Engineering an antibody Fv against the sulfurtransferase TusA

The target was the sulfurtransferase TusA: MRDFDLEIDARGLLCPLPVLRLRKRIADLAPGQVACLIADDPAAHVDVPHFCAEAGYTFEGSDDQDDGTAFFVRRG

The starting Fv, with its heavy chain (HC) and light chain (LC) each numbered sequentially, was: VH: QVQLVQSGAEVKKPGASVKVSCKASGYTFYKYIIHWVRQAPGQGLEWMGRIIFKLGVAKYAPRLQDRVTMTRDTSTSTVYMELSSLRSEDTAVYYCARIFFFGKDYWGQGTTVTVSS VL: DVVMTQSPLSLPVTLGQPASISCKSSQSLTEDYEEEVLNWFQQRPGQSPRRLIYWASKLESGVPDRFSGSGSGTDFTLKISRVEAEDVGVYYCMQDLGFPYTFGQGTRLEIK

Co-folded model of the target and the binder:
């Protein structure tokens, strides 16, 4: 439903690995583009917003799905 | 500013349980993951587990998982660590901490638990 | 569990001189996701620990730049370029790549 420019699959990874994968992959986007991180470690609900705050990116919310949660991050 | 304040020192007998509290002040604390780390006298640090404050979900070090329980109370911004079936080897200072994968970490002042007969 | 082994365990250093602490992990801490998943903590006498370095080489905010970290794979080093009196304490490496998270046994730094 939400638009995004890059999908990043981090299912099966535990903290801090989903955010490290997000950090690496989102650097390839232009400012203003959106990454969709799919993670199933519940720590991502805390880690992703905190990463955005520290990195100067925008956390645009999350959508739960059957096999995890999709987190939407706009590169600043 | 984030501040973590732990409950006072405890003296316990072997076989008992101890429950240590860690109360946060500061708006952002209750959005974090809280770790528990202990330190036996003259020894190093041992990671015990973590609790995701918002969700109330915890994950424990396998060596302790049968004896440790971590809980939280959202209304008081407090996390708890309970260790049961205490042994003399559990004598330690117990720390709660917000340890983020990057960014400033915050630690409680520590709670001394002494297990003696 | 990933075993973290520090050396030396005791490190007497002359004030103003460099210090170097080694940390070795029982398995690689390098991931495809960019950084070495290795932290350094300092515990001053009578105080709670605090982090100095994350991701092997990144300096935590508010930590003096005389501290630096390096290494990759299984071998990591914390360096203090010029030891000051306030640097007395115990230094721990910690990995958070593999569950459970584990610390090294610590290196006690003292002024001789």
């Amino acid at each position: 439903m939400r638009d995004f420019d890059l999908e990043i699959d981090a299912r099966g990874l535990l903290c801090p690995l989903p955010v490290l994968r997000l950090r690496k992959r989102i650097a390839d986007l232009a400012p203003g583009q959106v990454a969709c991180l799919i993670a199933d470690d519940p720590a991502a609900h805390v880690d992703v917003p905190h990463f955005c705050a520290e990195a100067g990116y925008t956390f645009e919310g999350s959508d739960d799905q059957d096999d995890g949660t999709a987190f939407f991050v706009r590169r600043g | 500013q984030v501040q973590l304040v732990q409950s006072g020192a405890e003296v316990k007998k072997p076989g008992a349980s101890v429950k240590v509290s860690c109360k946060a002040s500061g708006y952002t604390f209750y959005k974090y993951i809280i770790h528990w780390v202990r330190q036996a006298p003259g020894q190093g640090l041992e990671w015990m587990g973590r609790i995701i404050f918002k969700l109330g979900v915890a994950k424990y070090a396998p060596r302790l998982q049968d004896r440790v329980t971590m809980t939280r109370d959202t209304s008081t911004s407090t996390v708890y660590m309970e260790l049961s079936s205490l042994r003399s080897e559990d004598t330690a200072v117990y720390y709660c901490a917000r340890i983020f994968f990057f960014g400033k970490d915050y630690w409680g002042q520590g709670t001394t638990v002494t297990v003696s007969s | 569990d990933v075993v973290m082994t520090q050396s030396p365990l005791s490190l007497p250093v002359t004030l103003g001189q460099p210090a170097s602490i080694s940390c070795k992990s029982s398995q690689s801490l390098t991931e495809d996701y960019e950084e070495e998943v290795l932290n350094w903590f300092q515990q001053r006498p009578g105080q709670s620990p605090r982090r100095l370095i994350y991701w092997a080489s990144k300096l935590e905010s508010g930590v003096p730049d005389r501290f630096s970290g390096s290494g990759s794979g299984t071998d990591f080093t914390l360096k203090i370029s010029r030891v000051e009196a306030e640097d007395v304490g115990v230094y721990y490496c910690m990995q958070d790549l593999g569950f459970p998270y584990t610390f090294g046994q610590g290196t006690r730094l003292e002024i001789k």

All structures and outcomes described here were predicted by computation, and none was measured in an experiment.

The first variant, HC K31D/LC Y33E, was predicted to boost binding. In CDR-H1, HC Lys31 had made a backbone hydrogen bond with target His50, whereas the aspartate rested against target Val46. In CDR-L1, LC Tyr33 had lain against target Leu20 and Arg21 and hydrogen-bonded to the latter. The glutamate instead met target Lys24 through packing and a backbone hydrogen bond. An acidic residue plausibly suited this basic helix, but neither substitution could be credited alone. Both were kept, and the variant became the current lead.

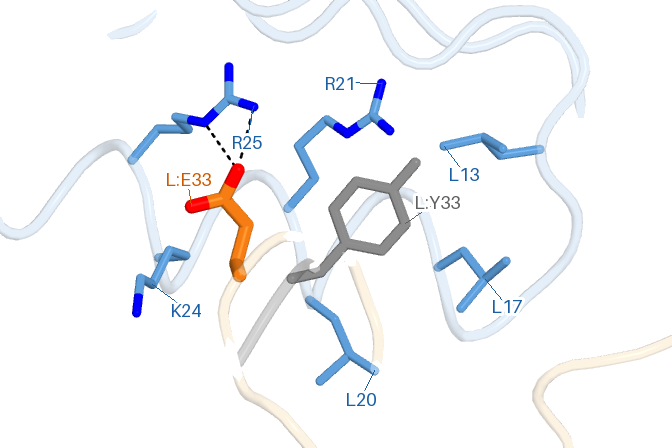
LC Y33E is shown with the old side chain in gray, the new one in orange and target residues, including Leu20, Arg21 and Lys24, in blue. In every panel, a dashed line is a polar contact in that particular model; some don't hold up in repeat predictions, and the text doesn't count them.

HC I33V/R50N was computed to be unfavorable. Shortening HC Ile33 in CDR-H1 preserved contact with target Val46 but gave up Ala43. In CDR-H2, HC Arg50 had formed a salt bridge with target Asp41. The asparagine made no lasting contact, and HC Lys59 took over the bridge. Because the acid still had a partner and two positions had changed together, the source of the penalty was unclear. Neither substitution was retained.

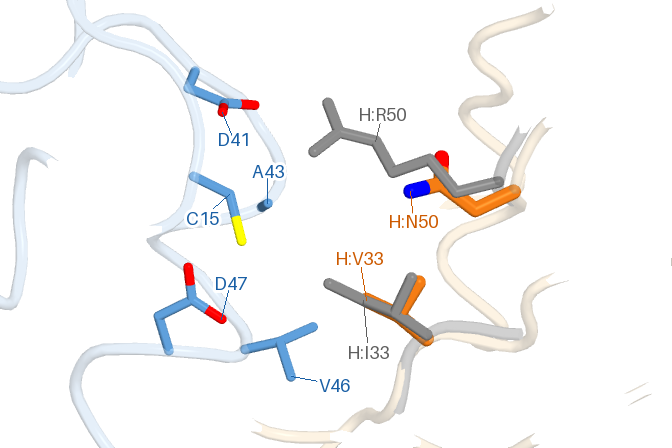
HC I33V/R50N is shown with target Asp41, Ala43 and Val46.

A boost in binding was predicted for HC F101I, in CDR-H3. The phenylalanine had touched target Pro16, Val19, Asp47 and Phe51, and the isoleucine kept all of these except Phe51. Elsewhere, LC Glu35 settled against target Leu20, while LC Asp32 lost a salt bridge to target Arg21. A compact aliphatic side chain may have fitted this largely nonpolar site more comfortably than an aromatic ring. HC Ile101 joined the current lead.

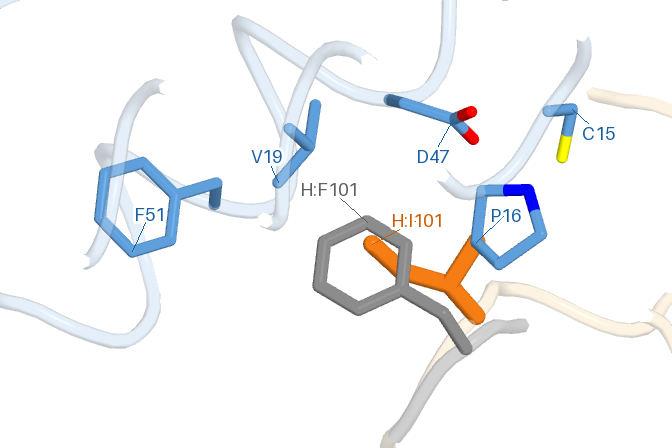
HC F101I is shown among target Pro16, Val19, Asp47 and Phe51.

HC G103F, in the same loop, was predicted to diminish binding. The glycine had made no persistent contact, and the new ring reached target His50. Its neighbors shifted as well: HC Phe100 lost target Val46, and HC Ile101 exchanged target Asp47 for Leu20. Glycine allows backbone shapes that other residues resist, so the added packing may have come at the expense of the loop's conformation. The glycine stayed.

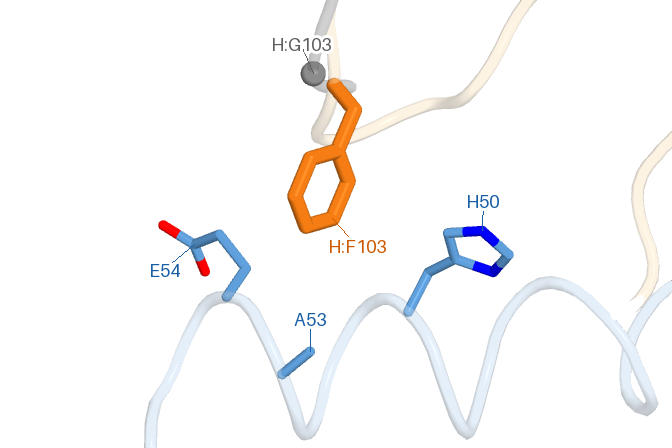
HC G103F appears beside target His50, Ala53 and Glu54.

LC E33Y/V37L, in CDR-L1, left predicted binding about the same. The restored tyrosine touched target Arg21 and Lys24, as the glutamate had, and added Arg25. LC Leu37 extended the valine's contact with target Pro16 to Leu17 and Leu20. Broader packing thus brought no net benefit, although opposing effects of the two substitutions could not be excluded. The current lead was unchanged.

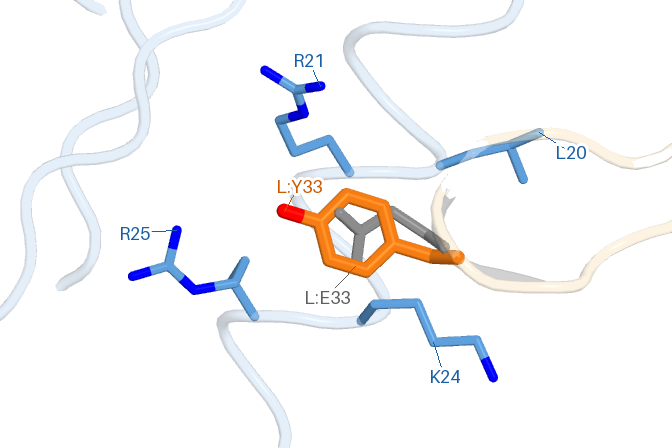
LC E33Y is drawn with target Leu20, Arg21, Lys24 and Arg25.

HC D31E was computed to be unfavorable. The CDR-H1 aspartate had sat against target Val46, which the glutamate only grazed, and neighboring HC Tyr30 lost contact with target Pro49. Since both side chains carry the same charge, the extra methylene group was the likely liability. HC Asp31 was retained.

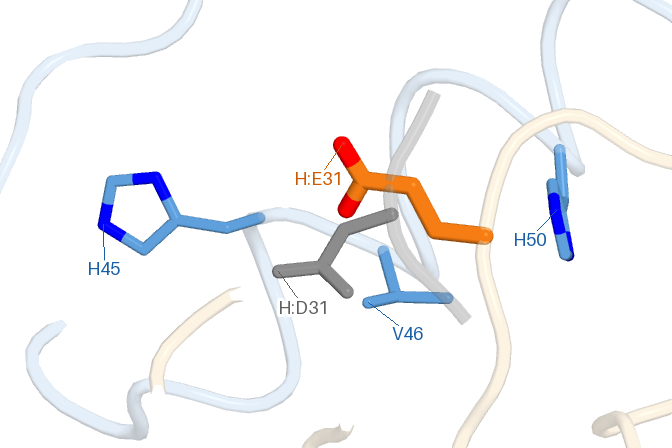
HC D31E is shown near target His45, Val46 and His50.

The CDR-L1 substitution LC E31S was computed to be favorable. The glutamate had pressed against target Leu17, whereas the serine only brushed Leu17 and Leu20, and adjacent LC Asp32 regained its salt bridge with target Arg21. A small neutral residue probably avoided the cost of holding a long, charged side chain against leucines. LC Ser31 was carried forward in the current lead.

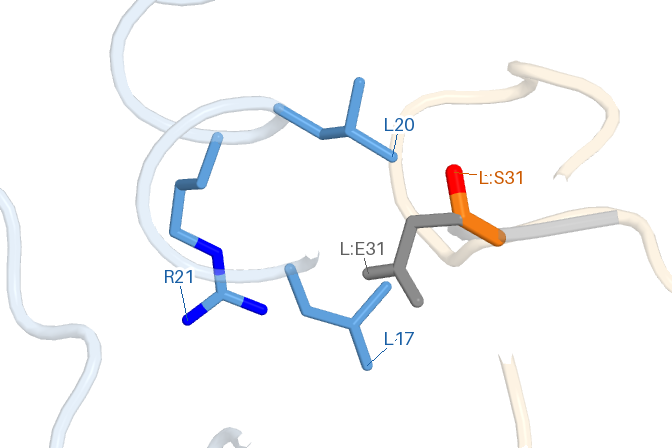
LC E31S appears with target Leu17, Leu20 and Arg21.

LC D96F/Y101L, in CDR-L3, was predicted to diminish binding sharply. LC Asp96 had packed against target Pro16, but the phenylalanine made only glancing contact there. LC Tyr101 had hydrogen-bonded to the backbone of target Cys15, and the leucine, which has no hydroxyl, made no stable contact at all. Removing polar groups beside this target loop appeared costly, though this variant alone could not apportion the loss. It was discarded.

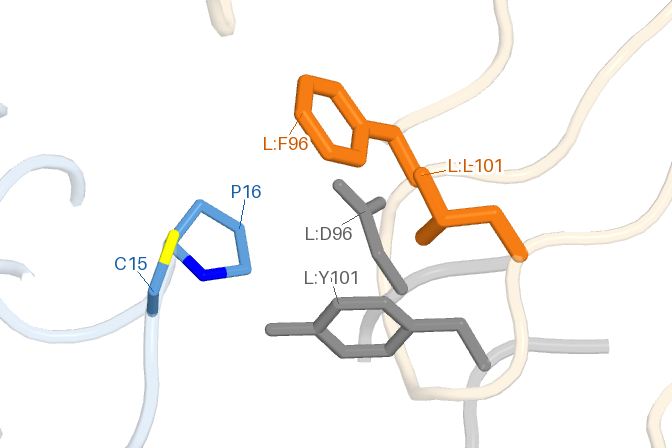
LC D96F/Y101L is shown beside target Cys15 and Pro16.

For HC F100T, in CDR-H3, the computed effect was neutral. The phenylalanine had spanned target Val46 and His50, while the threonine touched only His50. The ring's contact with the valine therefore seemed dispensable, but the substitution offered no advantage and was not adopted.

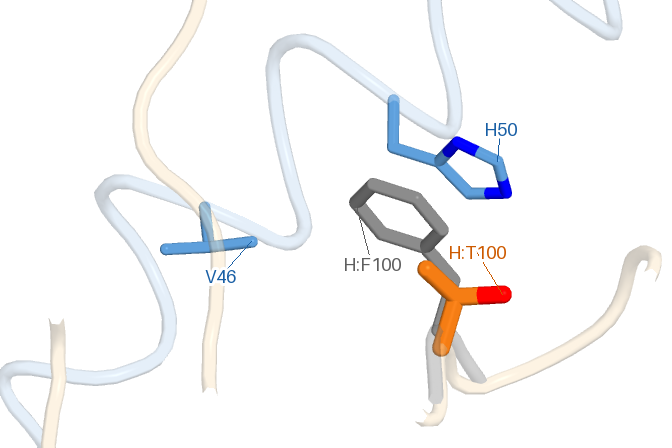
HC F100T is drawn with target Val46 and His50.

HC Y30W/LC E35L made little difference to predicted binding. In CDR-H1, the tryptophan reached target Pro49, where the tyrosine of the current lead had no consistent contact. In CDR-L1, the leucine kept the glutamate's contact with target Leu20 and replaced its salt bridge to target Arg23 with packing. LC Lys58 also ceased to lie near that similarly charged arginine. Gains and losses may have balanced, and the current lead stood.

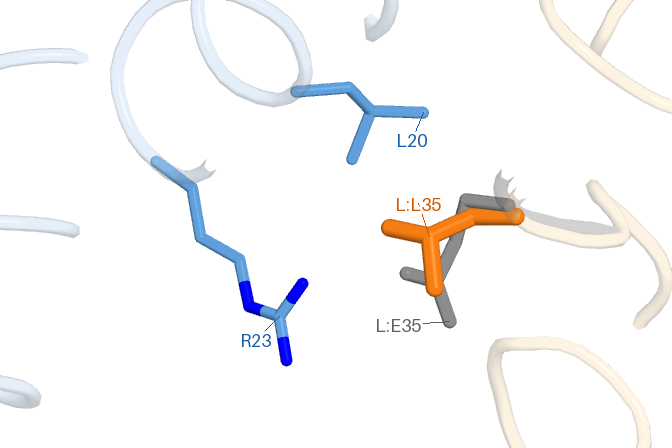
LC E35L is shown with target Leu20 and Arg23.

Diminished binding was predicted for HC Y32W, in CDR-H1. Both the old and the new ring merely skimmed target Val46, but with tryptophan present, HC Asp31 lost its packing on that valine and HC Phe102 lost its packing on target His50. The bulkier ring may have displaced useful neighbors while adding little itself. The tyrosine was kept.

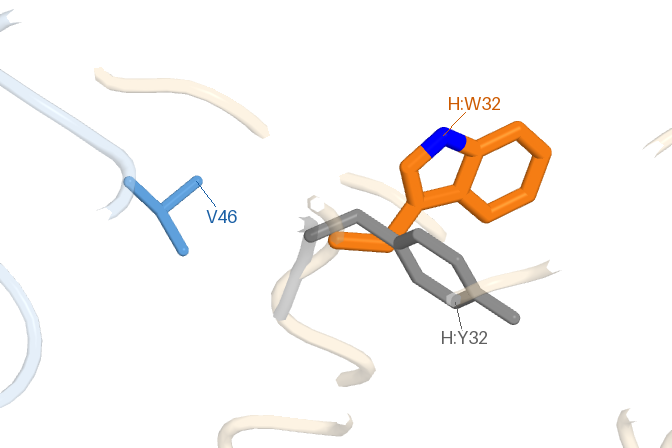
HC Y32W appears next to target Val46.

LC S31R was computed to be strongly unfavorable. The arginine lay against target Leu17, which the serine had scarcely reached, and the salt bridge between LC Asp32 and target Arg21 disappeared. Both glutamate and arginine had now fared worse than serine at this CDR-L1 position, suggesting that a long, charged side chain of either sign fitted poorly. Repulsion from the basic target helix may have added to the penalty for arginine. The serine remained.

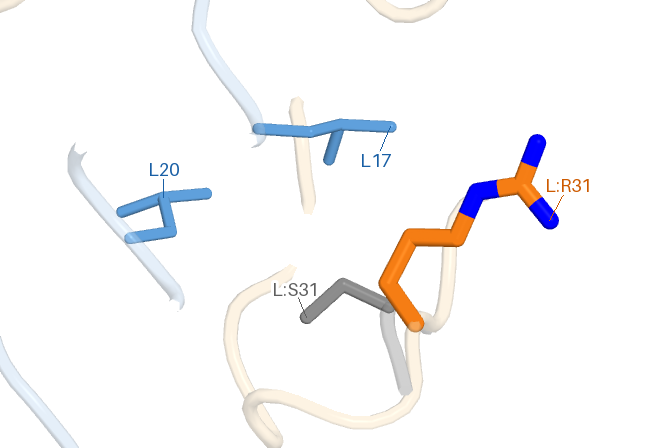
LC S31R is drawn beside target Leu17 and Leu20.

HC I101W was predicted to diminish binding. In the current lead, this CDR-H3 isoleucine contacted target Pro16 and Val19, and the tryptophan kept both and added Asp47. Taken with the earlier phenylalanine, the result suggested that the site accommodated a moderate aliphatic group better than an aromatic one, even when the ring reached more of the target. The isoleucine was retained.

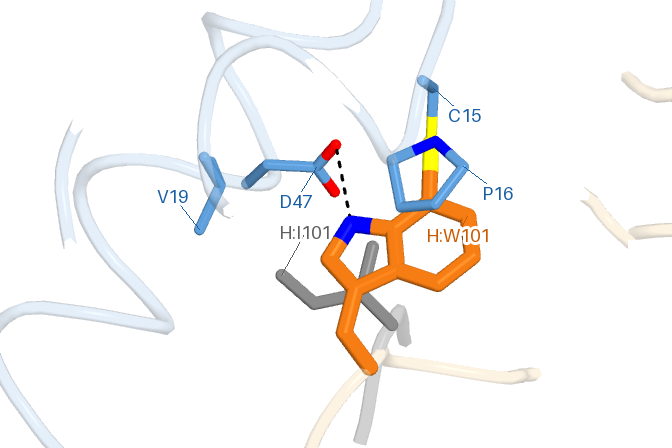
HC I101W is shown among target Cys15, Pro16, Val19 and Asp47.

On its own, LC D96F was computed to be unfavorable. Aspartate and phenylalanine both packed against target Pro16 from CDR-L3, but contacts shifted elsewhere, with HC Val57 losing target Pro42 and HC Lys59 losing target Leu14. The ring may have altered how the Fv was seated. The penalty was smaller than for LC D96F/Y101L, implying that LC Tyr101 also mattered, perhaps through its hydrogen bond. The variant was set aside.

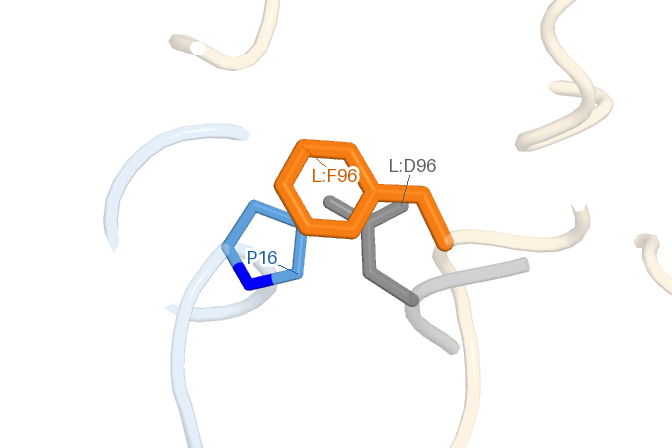
LC D96F appears with target Pro16.

Predicted binding was essentially unchanged by HC F100W. The tryptophan covered target Val46 and His50 just as the phenylalanine had. With threonine also tolerated, this CDR-H3 position appeared much less sensitive to size than its neighbor, HC Ile101. The current lead kept the phenylalanine.

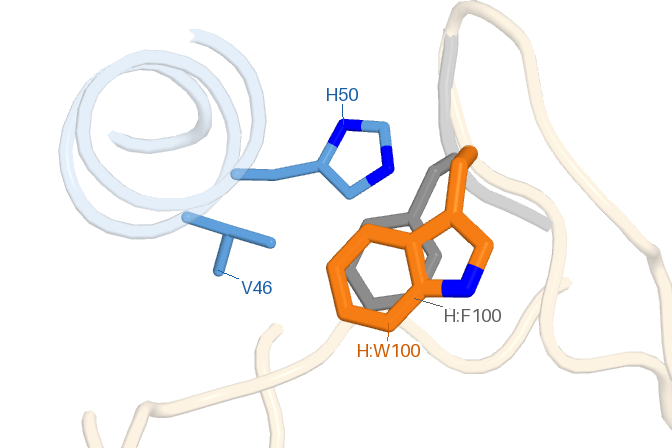
HC F100W is shown against target Val46 and His50.

HC I33V alone was computed to be neutral and was not adopted. As before, the shorter CDR-H1 side chain held target Val46 and released Ala43. This pointed toward HC R50N, or the combination, as the cause of the earlier HC I33V/R50N penalty, although the current lead had changed in the meantime.

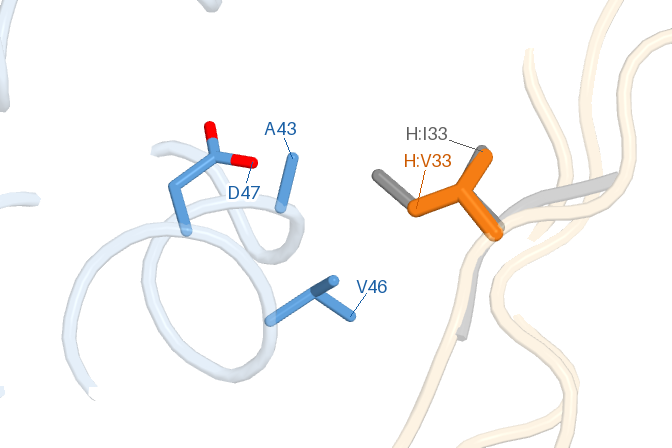
HC I33V is drawn with target Ala43, Val46 and Asp47.

HC R50L, in CDR-H2, had no appreciable effect on predicted binding. The leucine made no sustained contact, and the arginine's salt bridge to target Asp41 again passed to HC Lys59. The arginine was evidently replaceable, but the contacts did not explain why this variant fared better than the one carrying asparagine. The bridge from LC Asp32 to target Arg21 was also lost without net cost, a caution against giving any single ion pair much weight. The arginine stayed.

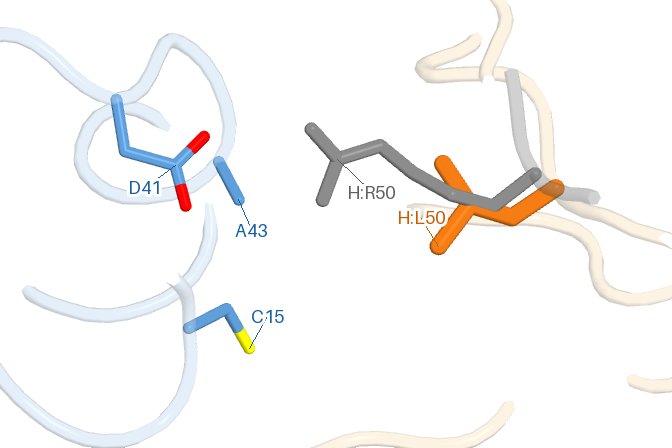
HC R50L is shown near target Cys15, Asp41 and Ala43.

The best design overall carried HC K31D/F101I and LC E31S/Y33E. It was predicted to bind far better than the starting Fv, and its interface was modelled with confidence. Its sequence was: VH: QVQLVQSGAEVKKPGASVKVSCKASGYTFYDYIIHWVRQAPGQGLEWMGRIIFKLGVAKYAPRLQDRVTMTRDTSTSTVYMELSSLRSEDTAVYYCARIFIFGKDYWGQGTTVTVSS VL: DVVMTQSPLSLPVTLGQPASISCKSSQSLTSDEEEEVLNWFQQRPGQSPRRLIYWASKLESGVPDRFSGSGSGTDFTLKISRVEAEDVGVYYCMQDLGFPYTFGQGTRLEIK

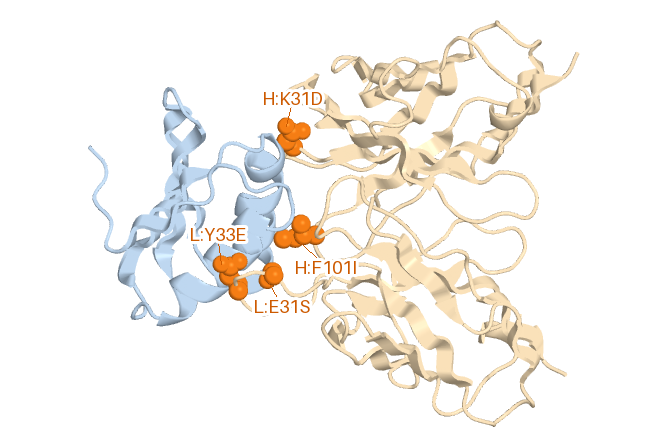
The final complex is shown with the target in pale blue, the binder in pale orange and the side chains that differ from the start as orange spheres.

Taken together, the predictions favored closely fitted side chains around target residues Cys15 to Leu20. These were an aliphatic residue of moderate size at HC 101, a small neutral one at LC 31, and the polar pair LC Asp96 and LC Tyr101, the latter bonding to the target backbone. Target Arg21, Arg23 and Lys24 were met by an acidic run from LC Asp32 to LC Glu35 and by packing from LC Trp55, although paired substitutions that removed one of those acids were tolerated. Along target Val46 to Glu54, aspartate was preferred to glutamate at HC 31, and HC Phe102 supplied aromatic packing. Target Asp41 was paired with a basic CDR-H2 residue, either HC Arg50 or HC Lys59.

The predictions left room for threonine or tryptophan at HC 100, valine at HC 33 and leucine at HC 50. They disfavored long, charged side chains at LC 31, especially arginine, as well as aromatic rings at HC 101, tryptophan at HC 32 and phenylalanine at HC 103 or LC 96. On this surface, enlarging a side chain to reach more of the target did not improve predicted binding, whereas both single substitutions that did improve it made a side chain smaller.